Designing a nanobody against a Methanothrix plasmid stabilization system protein

The nanobody covers a mostly helical surface of this target, where hydrophobic side chains lie among acidic residues and lysines, with loops alongside. All structures and binding effects here come from computation, with nothing measured in the laboratory.

Target sequence: MTYTLIILPRAQKYLDELGEDDIKKIGSGIEELKKNPYRSRPLVDIKKLRGFRSPPMYRLRVGRHRLRYFGIGCGIISLRRPKERYT

Starting nanobody: EVQLQASGGGLVQAGGSLRLSCAASGSTYRINRMAWYRQSPGKERELVAKSRRGTTTYADSVKGRFTISNDAAKNTVDLQMNSLKPEDTAVYYCNAFVYRVTAESFPTLDVWGQGTQVTVSS

The predicted pose of the binder on its target:
């Protein structure tokens, strides 16, 4: 099974604002998603998000960053602690 | 691949000015941070100036004399060097931290340009 990484414009804009160390950590986390984007495991903190069904949405946590994505590829990165956004 | 090209070095008398330019070319990589380093004979390479999203950092020895500036449209970073001293004589290198998101990977690179000689005579 091959997983395709797709970064949406809002997520790209967020990445562009991050420091070097955060970009490296997010990159490492994304490489782990390509192995299995669904199963949470040691050092790979994945959660299926409630309220999303068409398609289901997941979240990978990398430090304070939360990367949200769909089951076929890495799609959306949201930076807000208070609430998730996807339209 | 990402390549950095530094230019603008040369010979100048003490008190003079030079402007170095660093251009990044031929790449889909996004530039997160650009920096200038220098290396004098017999010494380790040292950071001179760093710029990331408009935030700048300078070595104490150059504060007030050197100014780093970026032009995102040209994908260049310049170093304006004023009030030059013989101690500023060195090979100056530009450096960039870049990254890219592809369908298959998330590569990051720390890229170095070839040096440009700056010589400040007494």
């Amino acid at each position: 099974m091959t997983y395709t990484l797709i970064i949406l414009p809002r997520a790209q804009k967020y990445l562009d604002e991050l420091g070097e160390d955060d970009i490296k950590k997010i990159g490492s986390g994304i490489e782990e998603l390509k192995k299995n984007p669904y199963r949470s495991r040691p050092l790979v903190d994945i959660k299926k998000l409630r309220g999303f069904r068409s398609p289901p949405m997941y979240r990978l946590r990398v430090g304070r960053h939360r990367l949200r994505y769909f089951g076929i590829g890495c799609g959306i990165i949201s930076l807000r602690r208070p609430k998730e956004r996807y339209t | 691949e990402v390549q950095l090209q530094a230019s603008g070095g040369g010979l100048v008398q003490a008190g003079g000015s030079l402007r170095l330019s660093c251009a990044a070319s031929g790449s889909t990589y996004r530039i997160n941070r650009m920096a200038w380093y220098r290396q004098s004979p017999g010494k380790e390479r040292e950071l001179v100036a760093k710029s990331r999203r408009g935030t700048t950092t300078y070595a104490d020895s150059v504060k007030g004399r050197f100014t780093i500036s970026n032009d995102a449209a040209k994908n260049t970073v310049d170093l304006q060097m004023n009030s030059l001293k013989p101690e500023d004589t060195a090979v100056y290198y530009c450096n960039a931290f870049v990254y890219r998101v592809t369908a298959e990977s998330f590569p990051t690179l720390d890229v170095w340009g070839q040096g440009t000689q700056v010589t400040v005579s007494s």

Numbering runs sequentially along each chain and follows no antibody scheme. Every replacement is in the binder, whose recognition loops are CDR1, CDR2 and CDR3. Each variant is built on and compared with the template, the best design so far.

1. Q: R53 in CDR2 forms a salt bridge with target E17. Y99 in CDR3 hydrogen-bonds to target Q12 and D16 and rests against L15 and I23. Do R53Y and Y99T improve, impair or maintain binding? A: They likely impair it greatly, and no reliable complex is predicted. Threonine is probably too short to do tyrosine's polar and hydrophobic jobs, but the lost charge at 53 may matter too.

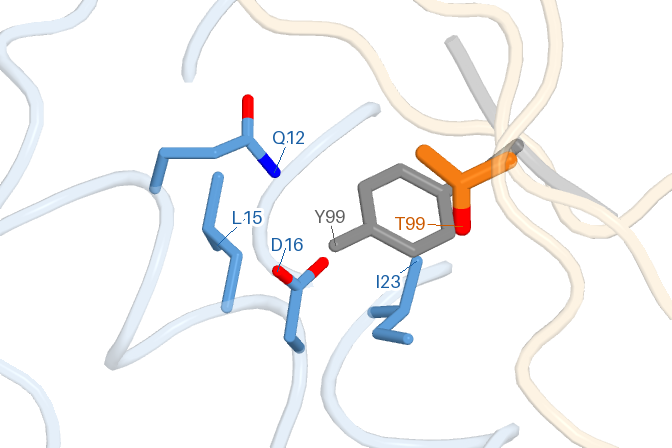
Y99T, overlaid on the earlier pose, near target Q12, L15, D16 and I23, with the old side chain gray, the new one orange and target residues blue. The close-ups each come from a single predicted structure, whose polar contacts are dashed; some don't hold up in repeat predictions, and the text doesn't count them.

2. Q: In CDR3, F97 lies against target E20, I23 and K24, and F106 against L15, I23, G27 and I30. R53 pairs with target E17. Do R53Q, F97W and F106W do anything to binding? A: Yes, predicted binding weakens sharply, with no dependable placement. Two larger rings may crowd the target's I23, though the three effects cannot be separated.

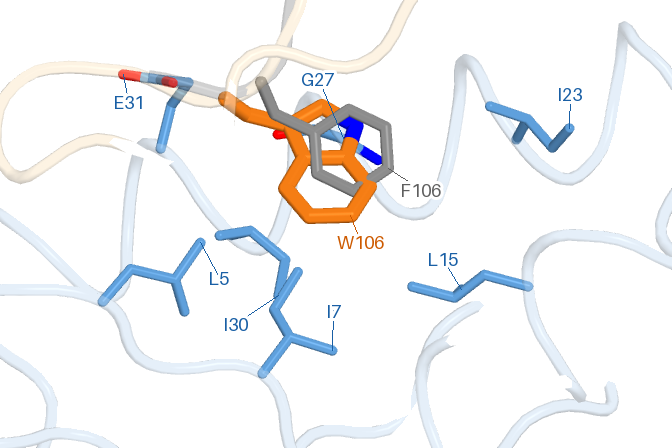
F106W with target L15, I23, G27, I30 and E31.

3. Q: S105 in CDR3 only grazes target L5, E31 and K34. What is the impact of S105G? A: Predicted binding strength increases, and this variant becomes the template. Glycine grazes the same residues, and binder N32 loses touch with target I23. The contacts do not explain the gain; glycine may let the loop bend more comfortably.

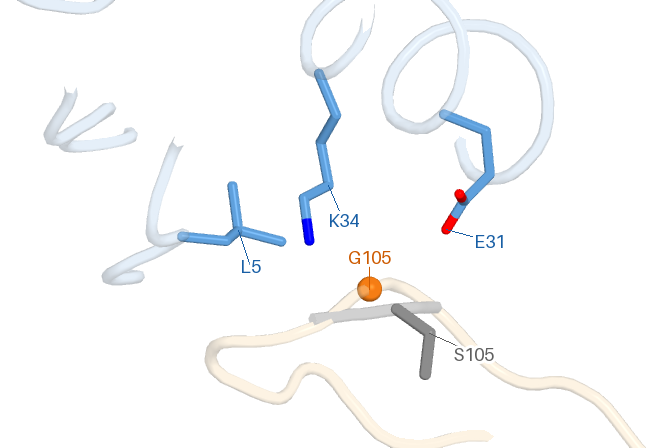
S105G with target L5, E31 and K34.

4. Q: R33 in CDR1 forms a salt bridge with target E20, which F97 also touches. Is complex formation favored or disfavored by R33Y with F97W? A: Strongly disfavored in the prediction, which finds no convincing arrangement. The pair removes a positive charge and puts two bulky rings beside one glutamate, which this template may not accommodate.

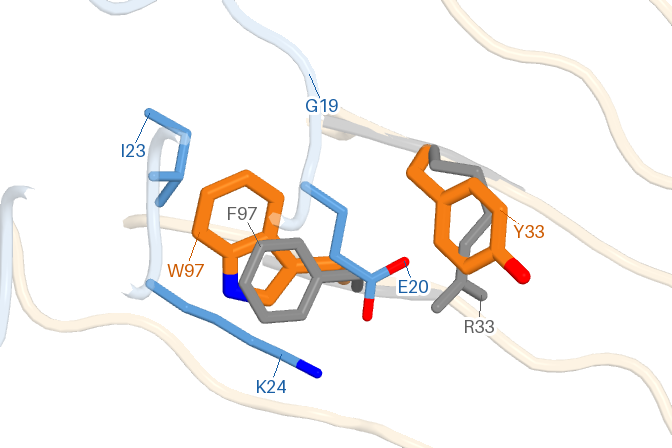
F97W and R33Y, overlaid on the earlier pose, near target G19, E20, I23 and K24.

5. Q: R33 pairs with target E20, while R53 in this template simply rests against target E17. With R33Y and R53K, would binding suffer? A: Yes, it is predicted to suffer. K53 makes a salt bridge with E17, but Y33 merely leans on E20. Losing that charge pair may outweigh both the new one and the relief of a like-charge approach between binder D110 and target E20.

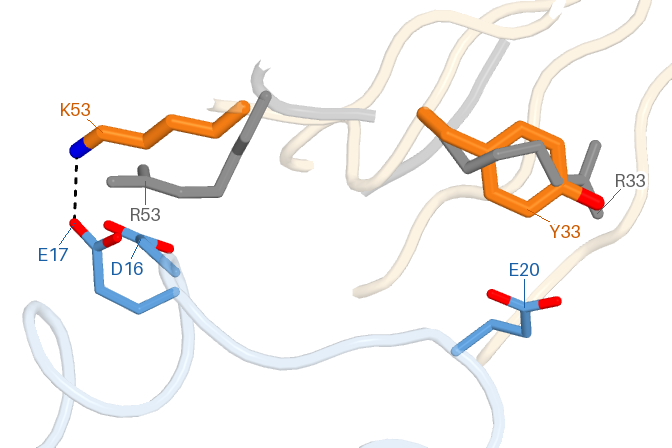
R53K and R33Y with target D16, E17 and E20.

6. Q: R30 in CDR1 touches target Q12 and forms a salt bridge with D16. R53 meets target E17, and F97 covers E20, I23 and K24. Do R30K, R53H and F97R strengthen, weaken or preserve binding? A: They weaken it greatly, by this estimate, leaving the placement uncertain. Arginine at 97 would bring charge near the target's hydrophobic I23 and positive K24, one plausible cause among three.

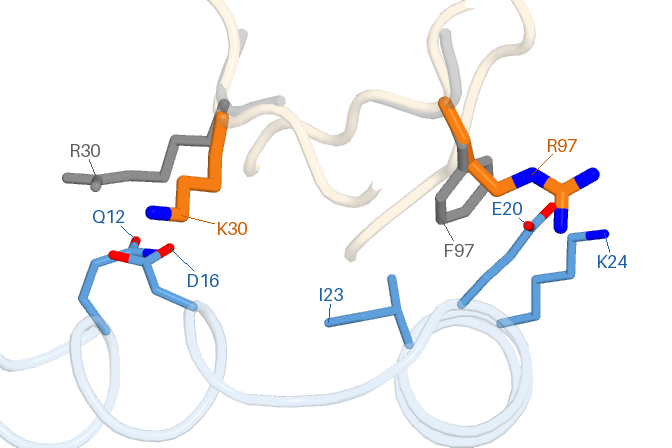
R30K and F97R, overlaid on the earlier pose, near target Q12, D16, E20, I23 and K24.

7. Q: R53 touches target E17, and F97 touches E20, I23 and K24. Do R53K and F97W improve, impair or maintain binding? A: They likely impair it. K53 gains a salt bridge to E17, and W97 keeps the old contacts while adding a hydrogen bond to E20. These gains leave the predicted decline unexplained.

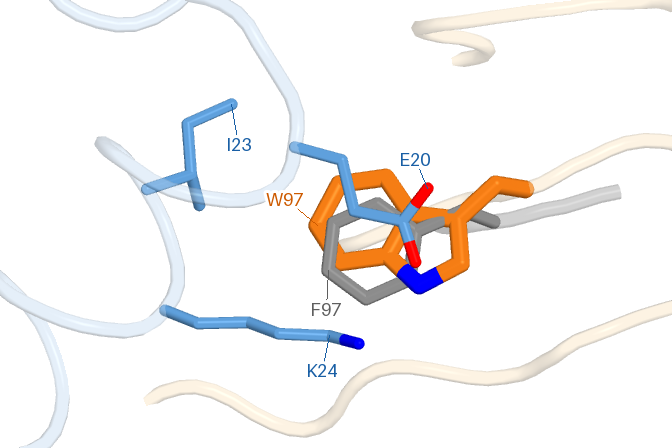
F97W with target E20, I23 and K24.

8. Q: F97 covers target E20, I23 and K24; Y99 hydrogen-bonds to target Q12 and D16; G105 skims target L5, E31 and K34. Do F97Y, Y99W and G105L do anything to binding? A: Yes, they are predicted to weaken it severely, and no trustworthy complex emerges. Tryptophan lacks Y99's hydroxyl and leucine restricts the backbone more than glycine, so either could contribute.

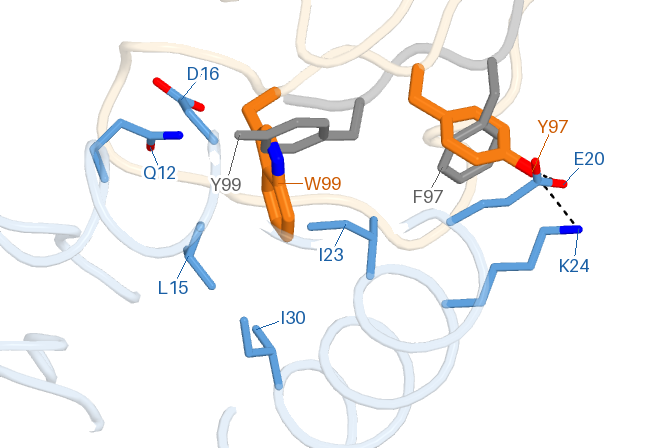
Y99W and F97Y with target Q12, L15, D16, E20, I23, K24 and I30.

9. Q: A103 in CDR3 shares a backbone-to-backbone hydrogen bond with target L5. What is the impact of A103P? A: Predicted binding strength is essentially unaffected, so the template stays. Proline keeps the bond and adds contact with target T4. Having no amide hydrogen, it presumably bonds through its carbonyl.

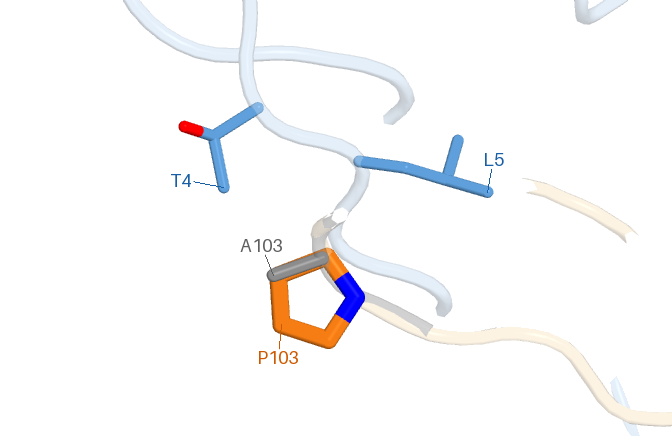
A103P with target T4 and L5.

10. Q: F97 sits against target E20, I23 and K24. Is complex formation favored or disfavored by F97W alone? A: Disfavored, as modelled. W97 touches the same residues, here without a hydrogen bond. Binder R52 loses its bond to the backbone of target E17, and binder F106 loses its backbone bond to target E31. In this template, the larger ring may unsettle the rest of the interface.

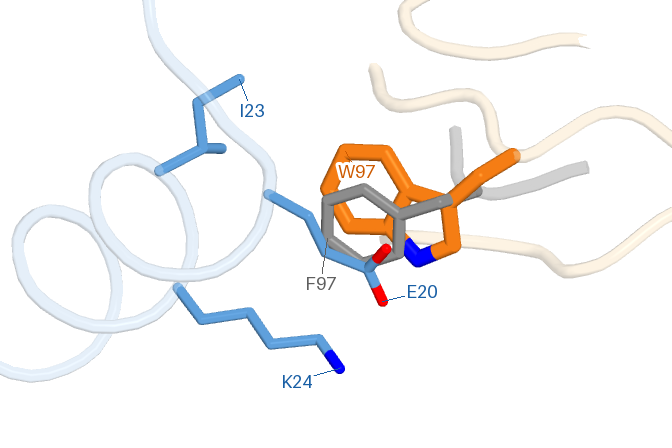
F97W with target E20, I23 and K24.

11. Q: R52 in CDR2 hydrogen-bonds to the backbone of target E17 and L18 and touches G19. R53 meets target E17, and F97 covers E20, I23 and K24. With R52Y, R53S and F97N, would binding suffer? A: Yes, heavily, in a prediction that cannot place the nanobody with confidence. Removing two positive charges and an aromatic ring probably strips away too much of what suits this acidic, partly hydrophobic patch.

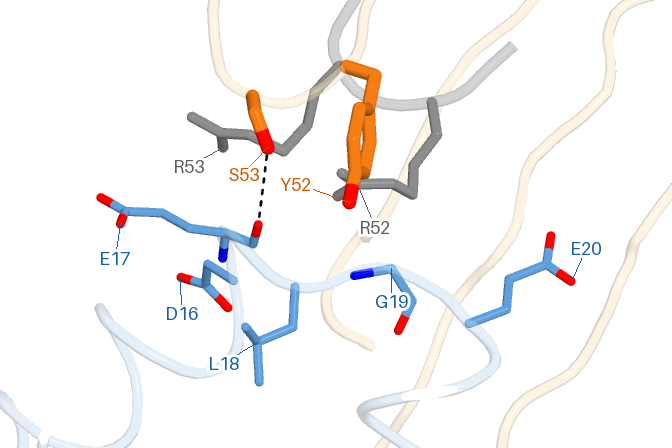
R52Y and R53S with target D16, E17, L18, G19 and E20.

12. Q: F97 touches target E20, I23 and K24, and the backbone of A103 bonds to target L5. Do F97W and A103S strengthen, weaken or preserve binding? A: They weaken it, by this estimate. W97 hydrogen-bonds to E20, and S103 trades the L5 bond for a backbone bond to target K34. Binder F106 gains target I7 but loses I23 and its bond to E31, suggesting a less favorable seating of CDR3.

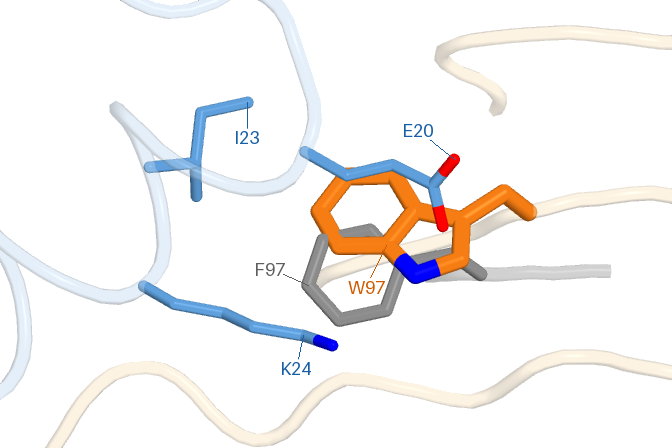
F97W with target E20, I23 and K24.

13. Q: F97 contacts target E20, I23 and K24, A103 bonds to target L5, and P107 in CDR3 has no lasting target contact. Do F97W, A103S and P107R improve, impair or maintain binding? A: They likely improve it, and all three enter the template. W97 hydrogen-bonds to E20, S103 just brushes target T4 and L5, and R107 finds no steady partner. Binder F106 shifts from target L15 and I30 toward K24 and E31. Only P107R separates this from variant 12, so it makes the difference here, perhaps by freeing the loop or adding charge near an acidic surface.

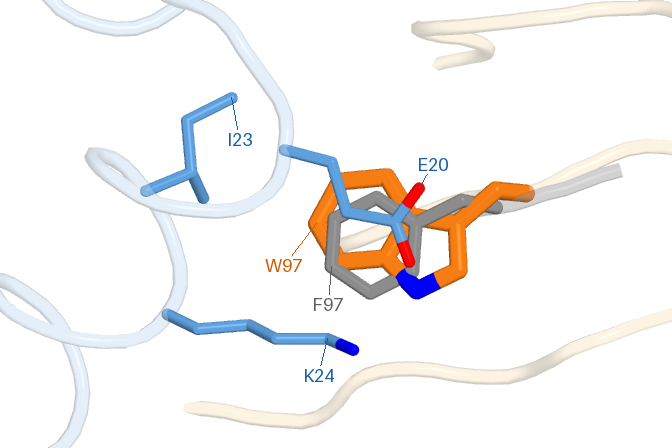
F97W with target E20, I23 and K24.

14. Q: R33 forms a salt bridge with target E20, while V98 in CDR3 makes no consistent target contact. Do R33Y and V98A do anything to binding? A: Yes, they strengthen predicted binding, and both join the template. Y33 lies against E20 and hydrogen-bonds to it, while A98 has no steady contact. Binder R52 regains a backbone bond with target E17, lost in variant 13. R33Y appeared in poorer variants earlier, so the altered CDR3 may now suit the ring, but neither replacement can claim the gain alone.

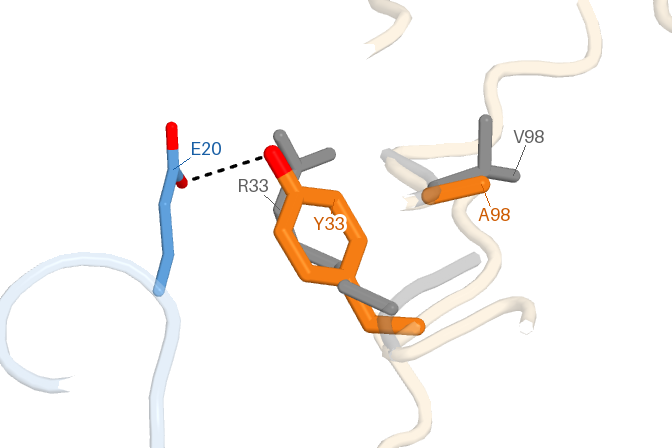
R33Y and V98A with target E20.

15. Q: W97 hydrogen-bonds to target E20 and also touches I23 and K24. What is the impact of the reversal W97F? A: Predicted binding strength decreases. Phenylalanine touches the same residues but cannot donate the hydrogen bond, and binder F106 gives up target K24 for I30. That bond also appeared in poorer variants 7 and 12, so tryptophan seems to pay off only in suitable surroundings.

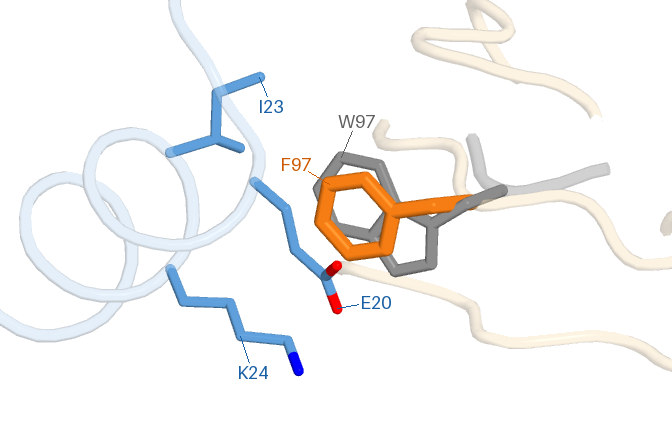
W97F with target E20, I23 and K24.

16. Q: N32 in CDR1 hydrogen-bonds to the backbone of target L18, and R53 touches target E17. Is complex formation favored or disfavored by N32Y with R53S? A: Strongly disfavored, with no credible complex predicted. Tyrosine may be too large for asparagine's place against the backbone, while serine gives up reach and charge near E17.

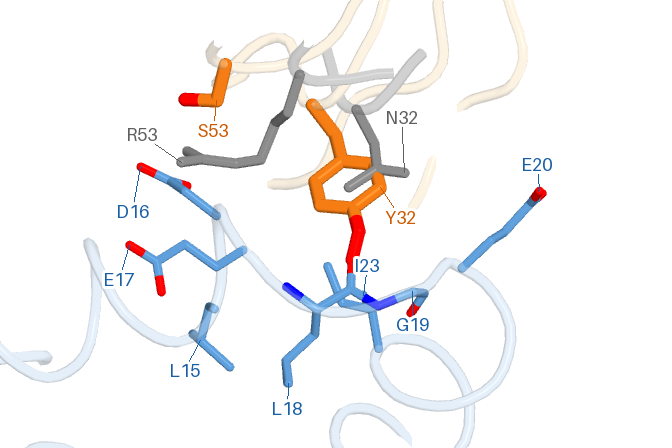
N32Y and R53S with target residues L15 through E20 and I23.

17. Q: Y99 hydrogen-bonds to target Q12 and D16, S103 brushes target T4 and L5, and F106 spans target I23, K24, G27 and E31. With Y99I, S103R and F106L, would binding suffer? A: Yes, predicted binding falls steeply and the placement becomes unreliable. Losing two aromatic rings and Y99's hydroxyl is a likely cause, though S103R may contribute.

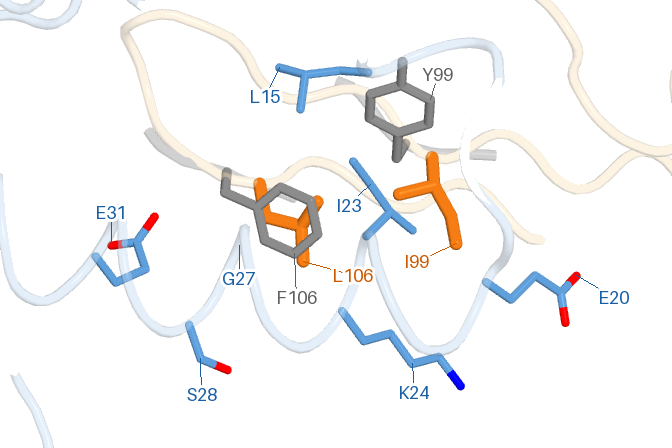
F106L and Y99I with target L15, E20, I23, K24, G27, S28 and E31.

The best design overall is variant 14, carrying R33Y, F97W, V98A, A103S, S105G and P107R. It is predicted to bind far better than the start, with moderate confidence in its interface. In its model, binder R107 forms a salt bridge with target E31, a contact not steadily seen when the arginine was introduced.

Final nanobody: EVQLQASGGGLVQAGGSLRLSCAASGSTYRINYMAWYRQSPGKERELVAKSRRGTTTYADSVKGRFTISNDAAKNTVDLQMNSLKPEDTAVYYCNAWAYRVTSEGFRTLDVWGQGTQVTVSS

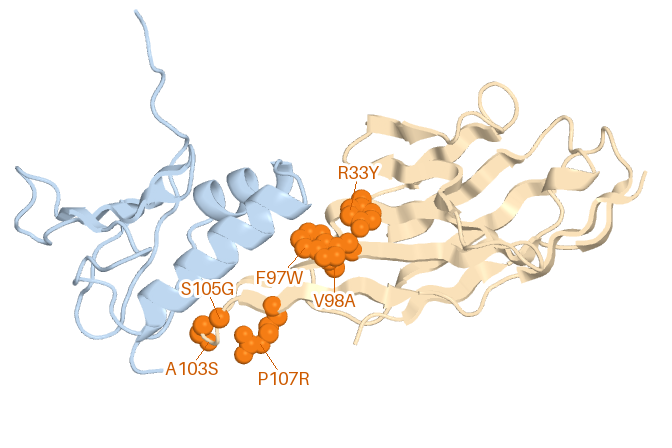
The whole final complex, with the target pale blue, the binder pale orange and side chains that differ from the start as orange spheres.

What does this target want from a binder? The predictions favor aromatic side chains around the target's I23: binder W97 beside E20 and K24, Y99 over L15 with hydrogen bonds to Q12 and D16, and F106 across G27. Binder V101 adds hydrophobic contact with target I7 and I30. For the target's acidic residues, they favor binder R30 at D16, R53 at E17, R107 at E31, and the hydrogen-bond donors Y33 and W97 at E20. Binder N32 and R52 hold the target backbone around L18.

The predictions also favor glycine at binder position 105, and Y33 and W97 only alongside the other CDR3 changes. They discourage adding those rings without that support, giving up aromatic character at 97, 99 or 106, and replacing Y99 or R53. Most of these cautions come from combined replacements, so they leave the part played by each position uncertain.